# Binding the edge of a sheet in RimI

The binder covers a strand near the N-terminus of ribosomal protein S18 acetylase RimI from Hyphomicrobiales, along with a neighbouring helix and nearby loops. This surface mixes hydrophobic side chains, charged groups and exposed backbone.

Target sequence: MTPVFLRTAGKGDLAKVSDLLARTWHATYDAIYGADRVAEITRSWHSPTRLAAHLTRPSSEFVVADDGKQLLGMAYAATAASDGKLISLHQLYVLPDAEGRGIGQELLREVQNAFPDAERVRLEIELANARALRFFERNGFAVTGPAASAAETAGIDLVVMEKRL

Starting design, an 86-residue minibinder: MSSRDYRSVTVEVRIDKLSDEEIRKMARRVKEVFPELSLEQIERLLKFALESGSVVLINPEGLYRGRARRRGEYATIRVERRRRVE

Predicted complex (target, then binder):
């Protein structure tokens, strides 16, 4: 097994993160949103230009999993502006071929550990994404209700998952 | 190795003397504590720790963390092996 380094992302990683997100989104969400919609979403939301904001956001953590050849995964989290005790987990992705190696669990741990005063972690996820729901449940998250942003995904159920730290 | 999972070592370098040669010197010291890691893996761990402040290495031998801090004119890097977390 090739060693994997979990490290803070830098400017030089942004194109690779964009590619990673496009690949993981297609693998996961084509069946839910359709491939054309996924391509539109990733082009608009996950461009290197949009990802650059992750590098400079205060009270945030942006981590990549690097095997020396490619990025195998990433995580991005930040505290709420008015609540340093709540972590919003915005992104956590691992390439399908790299699953089952503990990378996702360690990425989650790294972003959680970046905020020592935090008491809760919160994320939003498509209810139809059964694999991710199981992953988060195994890591102590539970569904707490529907997501307020559901209207942006027209017809796709989004839920909030939360974990106490 | 023993049944204990935890080991650690701290190395340091003058910030104005940081070079590939100094990283190799630190890596040889780290290798003494972690002989299961290759010098290449240790050098990458040290470089990433210095660049980013913190790095985790996942491999079959275990889970390793490098953490760098500035202390005056020196950077220190603590390298530790941790138990897997369930």
């Amino acid at each position: 097994m090739t060693p994997v380094f979990l490290r803070t992302a830098g400017k030089g990683d942004l194109a690779k993160v964009s590619d990673l997100l496009a690949r993981t989104w297609h693998a996961t969400y084509d069946a839910i949103y359709g491939a054309d919609r996924v391509a539109e979403i990733t082009r608009s939301w996950h461009s290197p230009t949009r990802l650059a904001a992750h590098l400079t956001r205060p009270s945030s953590e942006f981590v990549v999993a690097d095997d020396g050849k490619q990025l195998l995964g990433m995580a991005y989290a930040a505290t709420a502006a008015s609540d340093g005790k709540l972590i919003s987990l915005h992104q956590l992705y691992v390439l399908p071929d790299a699953e089952g190696r503990g990378i996702g669990q360690e990425l989650l741990r790294e972003v959680q550990n970046a905020f020592p005063d935090a008491e809760r972690v919160r994320l939003e996820i498509e209810l139809a994404n059964a694999r991710a729901l199981r992953f988060f449940e195994r890591n102590g998250f539970a569904v707490t209700g529907p997501a307020a942003s559901a209207a942006e995904t027209a017809g796709i159920d989004l839920v909030v998952m939360e974990k106490r730290l | 190795m023993s049944s204990r999972d935890y080991r650690s070592v701290t190395v340091e370098v003058r910030i104005d003397k940081l070079s590939d040669e100094e990283i190799r010197k630190m890596a040889r010291r780290v290798k003494e504590v972690f002989p299961e890691l290759s010098l290449e893996q240790i050098e990458r761990l040290l470089k990433f720790a210095l660049e980013s402040g913190s790095v985790v290495l996942i491999n079959p031998e275990g889970l390793y963390r490098g953490r760098a801090r500035r202390r005056g004119e020196y950077a220190t890097i603590r390298v530790e092996r941790r138990r897997r977390v369930e």

None of these binders has been made or tested, so all structures and outcomes are computed predictions.

The binder's second strand pairs with the target strand, flanked by its second helix and third strand. Target residues are labelled as such, and all others belong to the binder. Each candidate modifies the working design, meaning the best so far, and replacements carry forward only where stated.

## Q41M+F48Y+V55L+L63I

Problem: Gln41 touches target Pro3, Phe48 target Phe5 and Arg7, Val55 target Phe5, and Leu63 target Glu106. How does this candidate fare against the starting design?

Solution: It is predicted to fare far worse. Leu55 adds contact with target Arg7, but Tyr48 and Leu45 lose target Phe5, suggesting disturbed packing around that ring.

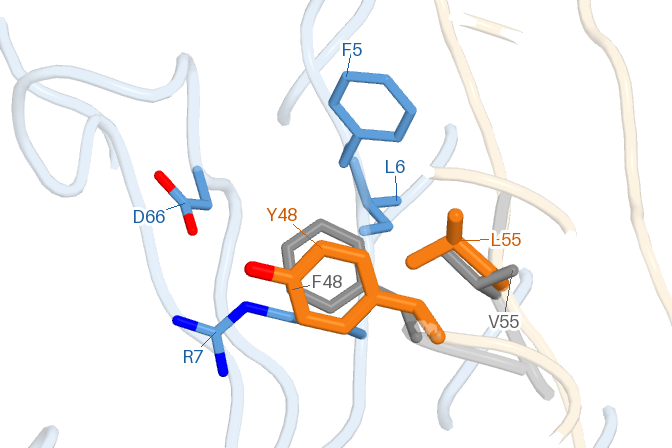
V55L and F48Y beside target Phe5, Arg7 and Asp66, with old side chains gray, new ones orange and target residues blue. Throughout, dashed lines are the polar contacts of just the one model drawn; a bond that most other predictions lack is treated as absent in the text.

## E22I+F48Y+S54T+L57A

Problem: Glu22, in the first helix, has no steady partner, and Ser54 grazes the target strand. Phe48 covers target Phe5 and Arg7, and Leu57 target Pro3 and Phe5. How would you characterise the outcome?

Solution: Predicted binding is impaired. Tyr48 gains a hydrogen bond to target Asp66, while the short Ala57 loses target Pro3. No single cause is isolated.

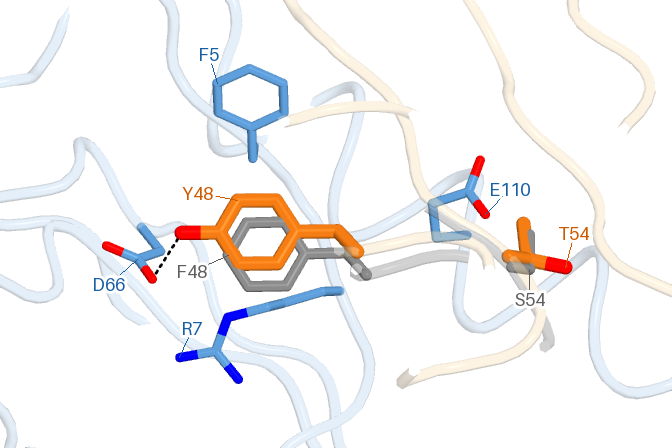
F48Y and S54T with target Phe5, Arg7, Asp66 and Glu110.

## R44L+F48L+S54N+I58Y

Problem: Arg44 and Phe48 rest on target Phe5, Ser54 is peripheral, and Ile58 sits among target Leu6, Ile103 and Glu106. Is the effect on affinity positive, negative or null?

Solution: The computed effect is strongly negative. Both leucines preserve their contacts, but Tyr58 leaves target Leu6 and hydrogen-bonds to the backbone of target Arg101. Its ring may fit poorly between strand and helix.

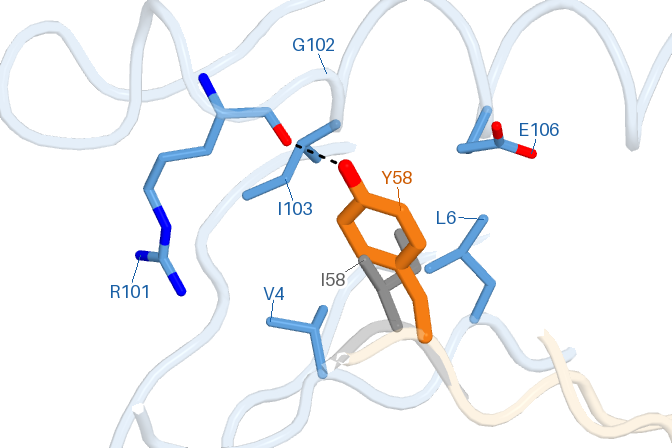
I58Y among target Leu6, Arg101, Ile103 and Glu106.

## L45S+F48P+V55I+E86Q

Problem: Leu45, Phe48 and Val55 surround target Phe5, while the terminal Glu86 brushes target Gln105. Following these replacements, how does the binder compare with the working design?

Solution: It is expected to bind far worse, and cannot be placed reliably. Serine removes hydrophobic surface, and proline probably disrupts the second helix.

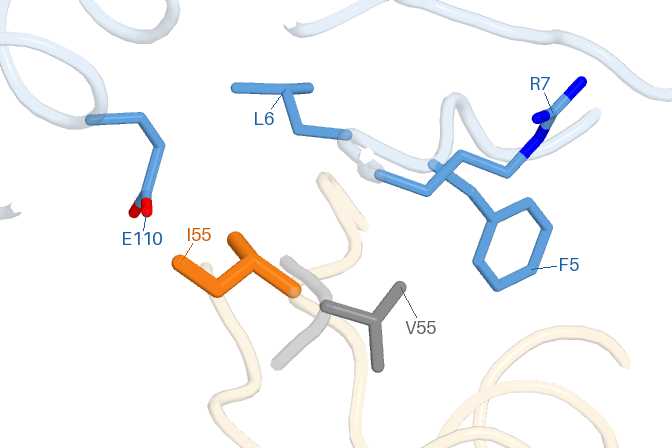
V55I near target Phe5, Leu6 and Arg7.

## F48W+I58W

Problem: Phe48 lies against target Phe5 and Arg7, and Ile58 against target Leu6, Ile103 and Glu106. Is binding up, down or flat?

Solution: Predicted binding is sharply down. Trp48 reaches target Asp66, and Trp58 trades target Leu6 for target Val4, Arg101 and Gly102. Gln41 and Leu63 lose their contacts, so the bulky rings may displace the binder.

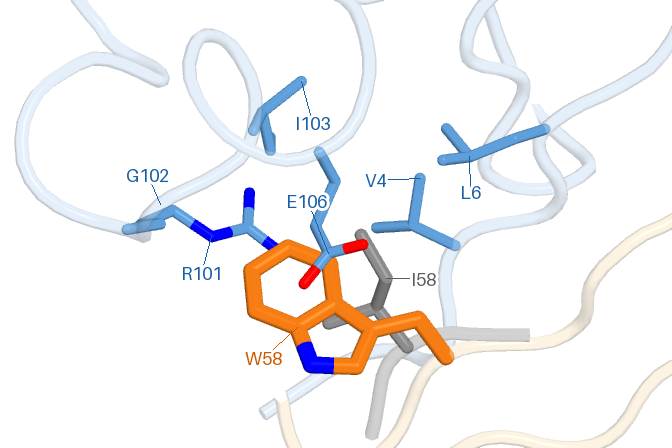
I58W among target Val4, Leu6, Arg101 and Ile103.

## L45F+S54E+N59Q+E86Q

Problem: Leu45 meets target Phe5 and Asn59 target Pro3, while Ser54 and Glu86 make only glancing contact. Does this candidate gain or lose affinity?

Solution: It loses much of its predicted affinity. Gln86 hydrogen-bonds to target Gln105, but Gln59 scarcely reaches target Pro3, and Glu54 approaches target Glu110, where like charges probably repel.

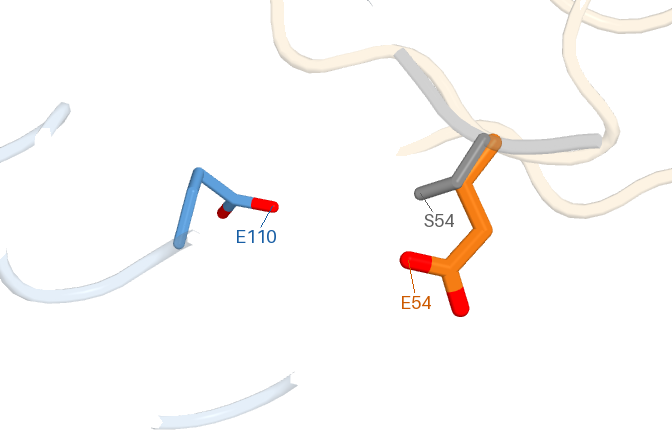
S54E beside target Glu110.

## Q41F+V56L+R65E+V85S

Problem: Gln41 touches target Pro3, Val56 target Leu6 and Glu110, and Val85 target Arg109. Arg65, on the third strand, forms a salt bridge with target Glu110. How does this candidate fare?

Solution: It fares worse in the prediction. Ser85 hydrogen-bonds to target Arg109, but Leu56 and Glu65 lose target Glu110, and Ile58 loses target Ile103. The broken salt bridge plausibly contributes.

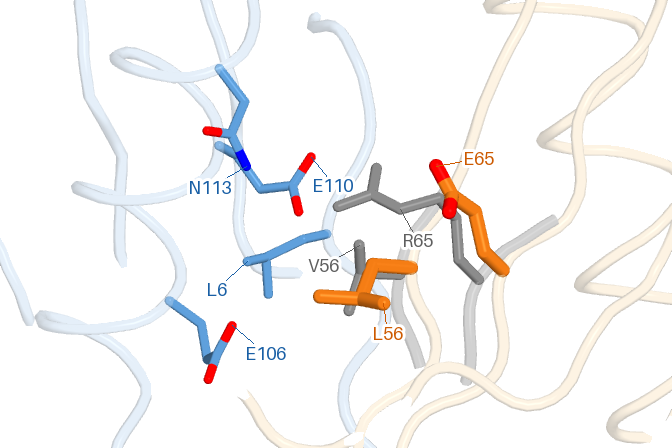
V56L and R65E near target Leu6 and Glu110.

## V56F+P60I

Problem: Val56 pairs backbone to backbone with target Leu6, and the loop residue Pro60 touches target Met1. What is the binding outcome?

Solution: Modelled binding is severely impaired, with no dependable arrangement of the complex. Phenylalanine might crowd the paired strands, though losing proline could also alter the loop.

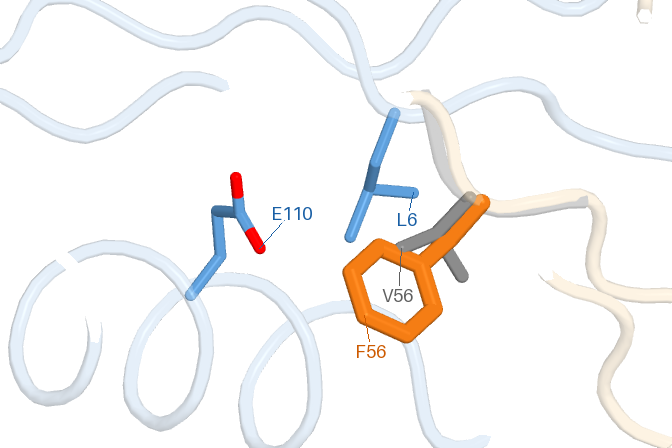
V56F beside target Leu6 and Glu110.

## L57A+P60E+L63I+V85N

Problem: Leu57 contacts target Pro3 and Phe5, Pro60 target Met1, Leu63 target Glu106, and Val85 target Arg109. Is the effect positive, negative or null?

Solution: The predicted effect is roughly null, and the working design stays. Ala57 retains target Phe5 and Ile63 target Glu106, but the other contacts just named fade, and Ile58 loses target Ile103. The contacts do not explain this tolerance.

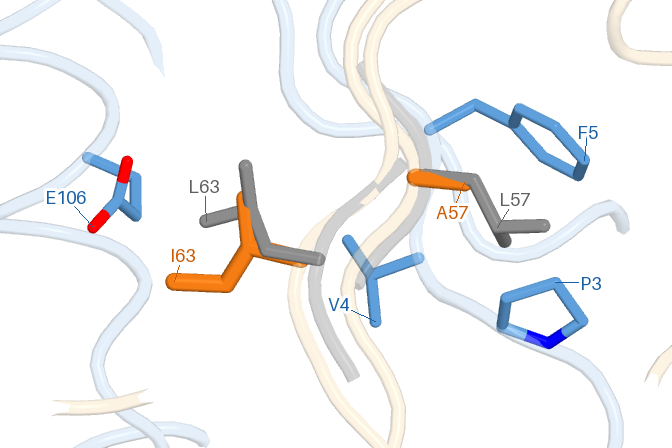
L57A and L63I with target Pro3, Phe5 and Glu106.

## R4P+I58M

Problem: Arg4 sits in a loop without a steady partner. Ile58 pairs with the backbone of target Val4 and touches target Leu6, Ile103 and Glu106. How does this candidate compare?

Solution: It is predicted to bind better and becomes the working design. Met58 keeps the same contacts, and its flexible, unbranched chain may fit them more comfortably. Pro4 makes no lasting contact, but could contribute indirectly.

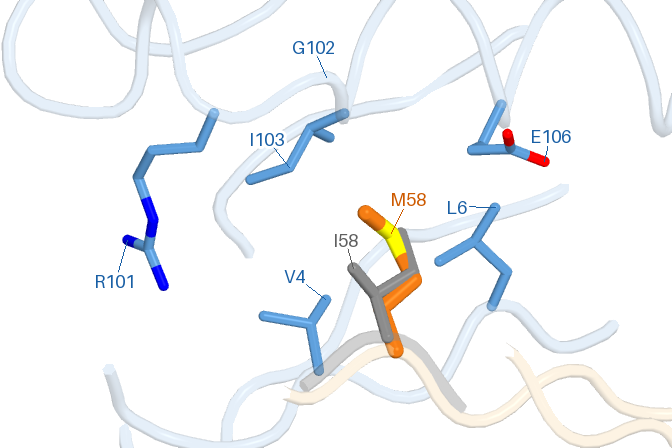
I58M among target Val4, Leu6, Ile103 and Glu106.

## L57F+E86Q

Problem: Leu57 lies on target Pro3 and Phe5, while Glu86 now lacks a regular partner. Is binding up, down or flat?

Solution: Computed binding is down. Phe57 keeps both partners and Gln86 skims target Gln105, so the contacts offer no clear explanation. The ring may simply be too bulky.

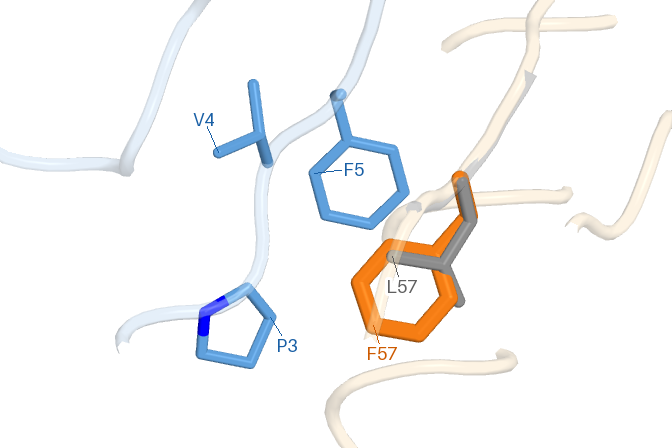
L57F beside target Pro3, Val4 and Phe5.

## R44F+V85L

Problem: Arg44 leans on target Phe5, and Val85 now only grazes target Glu106 and Arg109. Is affinity gained or lost?

Solution: Predicted affinity falls. Phe44 still meets target Phe5, while Leu85 has no stable contact. Arginine, with its long stem and charged tip, may suit position 44 better than a purely hydrophobic group.

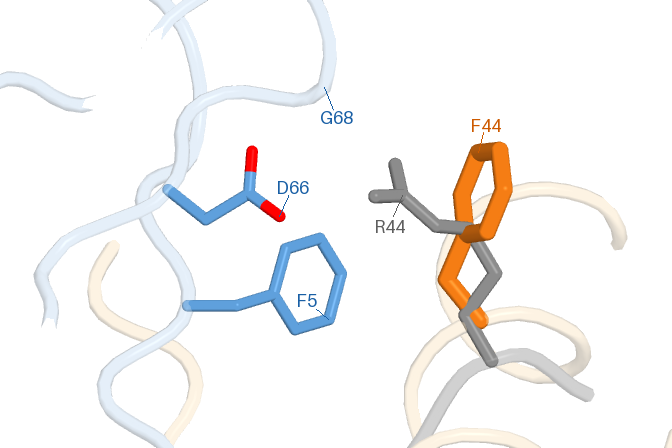
R44F near target Phe5, Asp66 and Gly68.

## L45E+V55T+V56I+L57K

Problem: Leu45, Val55 and Leu57 cluster around target Phe5, and Val56 pairs with target Leu6. How does this candidate fare?

Solution: It is expected to fare far worse, and no trustworthy bound structure emerges. Charged and polar groups probably spoil the hydrophobic pocket for target Phe5.

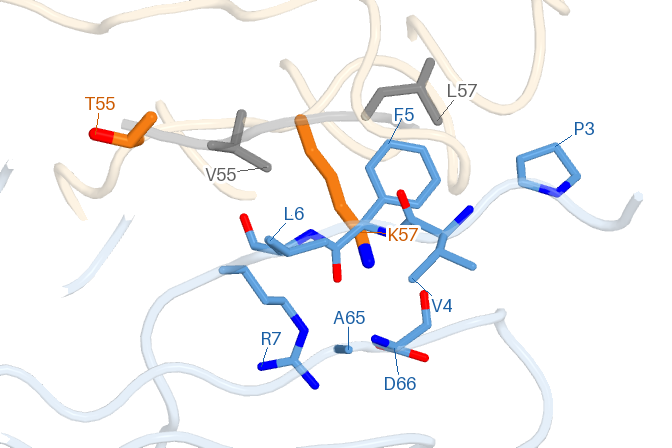
L57K and V55T near target Pro3, Phe5 and Arg7, with the candidate laid onto the earlier design's pose.

## F48V+M58F+R65E+R82L

Problem: Phe48 covers target Phe5 and Arg7, Met58 meets target Leu6, Ile103 and Glu106, and Arg65 bridges to target Glu110. Arg82, on the fourth strand, has no steady partner. How would you characterise the outcome?

Solution: Predicted binding is greatly impaired, and the binder's placement is uncertain. Reduced packing at 48, a rigid ring at 58 and charge reversal at 65 could each contribute.

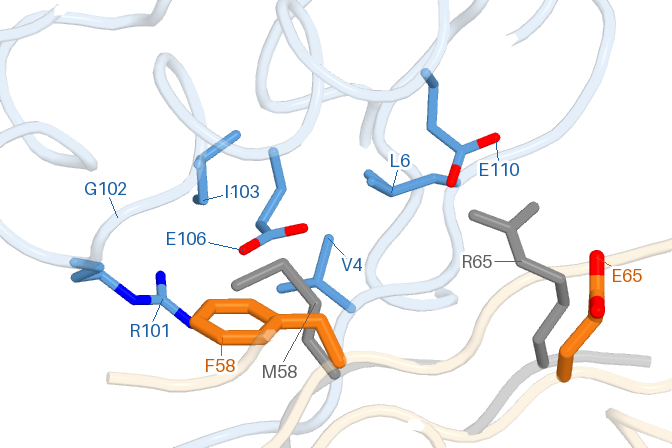
M58F and R65E with target Leu6, Ile103, Glu106 and Glu110.

## V56A+L57I+R65K+R82S

Problem: Val56 and Arg65 contact target Glu110, Leu57 touches target Pro3 and Phe5, and Arg82 is unengaged. Is the effect positive, negative or null?

Solution: The modelled effect is strongly negative, leaving no reliable contacts to interpret. Alanine may weaken the pairing strand, and lysine may not reproduce arginine's salt bridge.

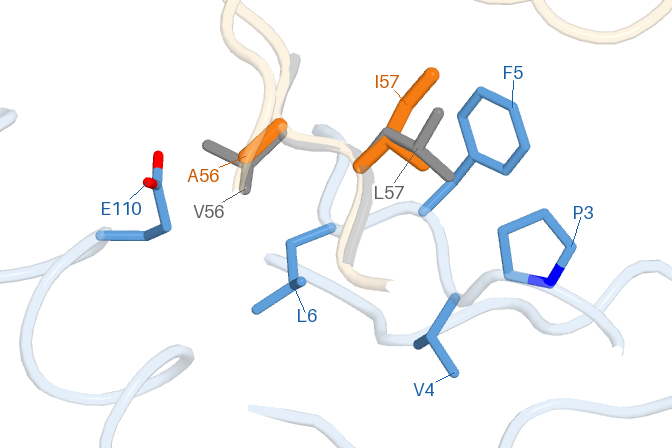
V56A and L57I near target Pro3, Phe5, Leu6 and Glu110.

## V55Y+M58L+N59L+R82Q

Problem: Val55 touches target Phe5, Met58 target Leu6, Ile103 and Glu106, and Asn59 target Pro3. Arg82 has no regular contact. How does this candidate compare?

Solution: It is predicted to bind far worse, without a convincing docked position. Three replacements in the pairing strand may distort its fit, but their effects cannot be separated.

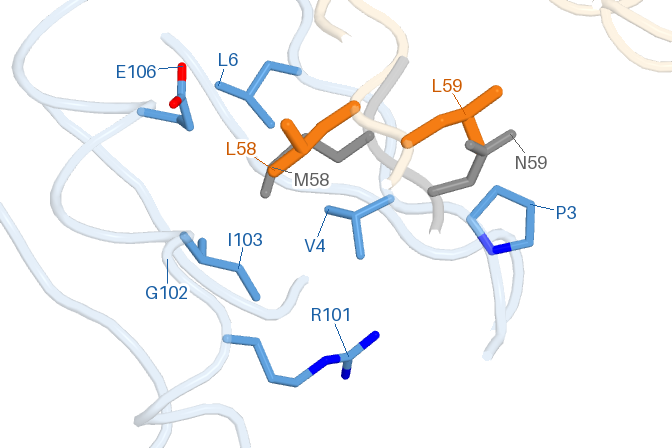
M58L and N59L with target Pro3, Leu6 and Ile103.

## D16S+Q41E+F48Y+P60D

Problem: Asp16 lies in a loop without steady contact. Gln41 touches target Pro3, Phe48 target Phe5 and Arg7, and Pro60 target Met1. Is binding up, down or flat?

Solution: Predicted binding is up, and all four replacements are kept. The packing persists, while Tyr48 hydrogen-bonds to target Asp66 and Asp60 to the backbone of target Met1. These bonds plausibly help, although F48Y also appears in two poorer candidates and cannot take the credit alone.

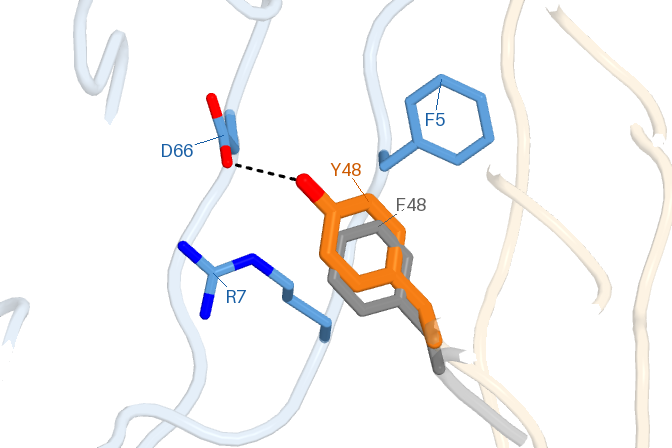
F48Y beside target Phe5, Arg7 and Asp66.

## R4P+D16S+Q41E+F48Y+I58M+P60D

This combination is the best overall. It is predicted to bind far better than the starting design, and its interface is modelled with confidence.

Final sequence: MSSPDYRSVTVEVRISKLSDEEIRKMARRVKEVFPELSLEEIERLLKYALESGSVVLMNDEGLYRGRARRRGEYATIRVERRRRVE

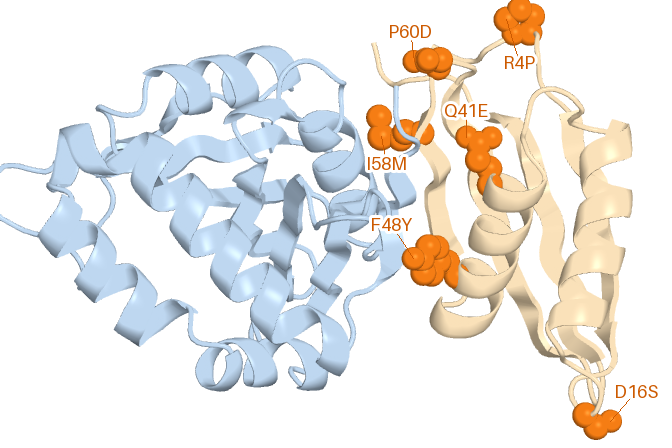
The final complex, with the target pale blue, the binder pale orange and side chains that differ from the start as orange spheres.

The predictions favor a binder strand whose positions 56 and 58 pair with the backbone of target Leu6 and Val4. Around target Phe5, they favor the modest hydrophobic side chains Leu45, Val55 and Leu57, flanked by Arg44 and Tyr48. Flexible Met58 appears to suit the space beside target Leu6 and Ile103. Polar partners complete the interface: Tyr48 for target Asp66, Asp60 for the backbone of target Met1, and Arg65 for target Glu110.

Because replacements come in groups, the warnings are inferences. The predictions argue against aromatic rings at positions 55 to 58, polar replacements in the hydrophobic pocket, proline in the contacting helix, and negative charge near target Glu110.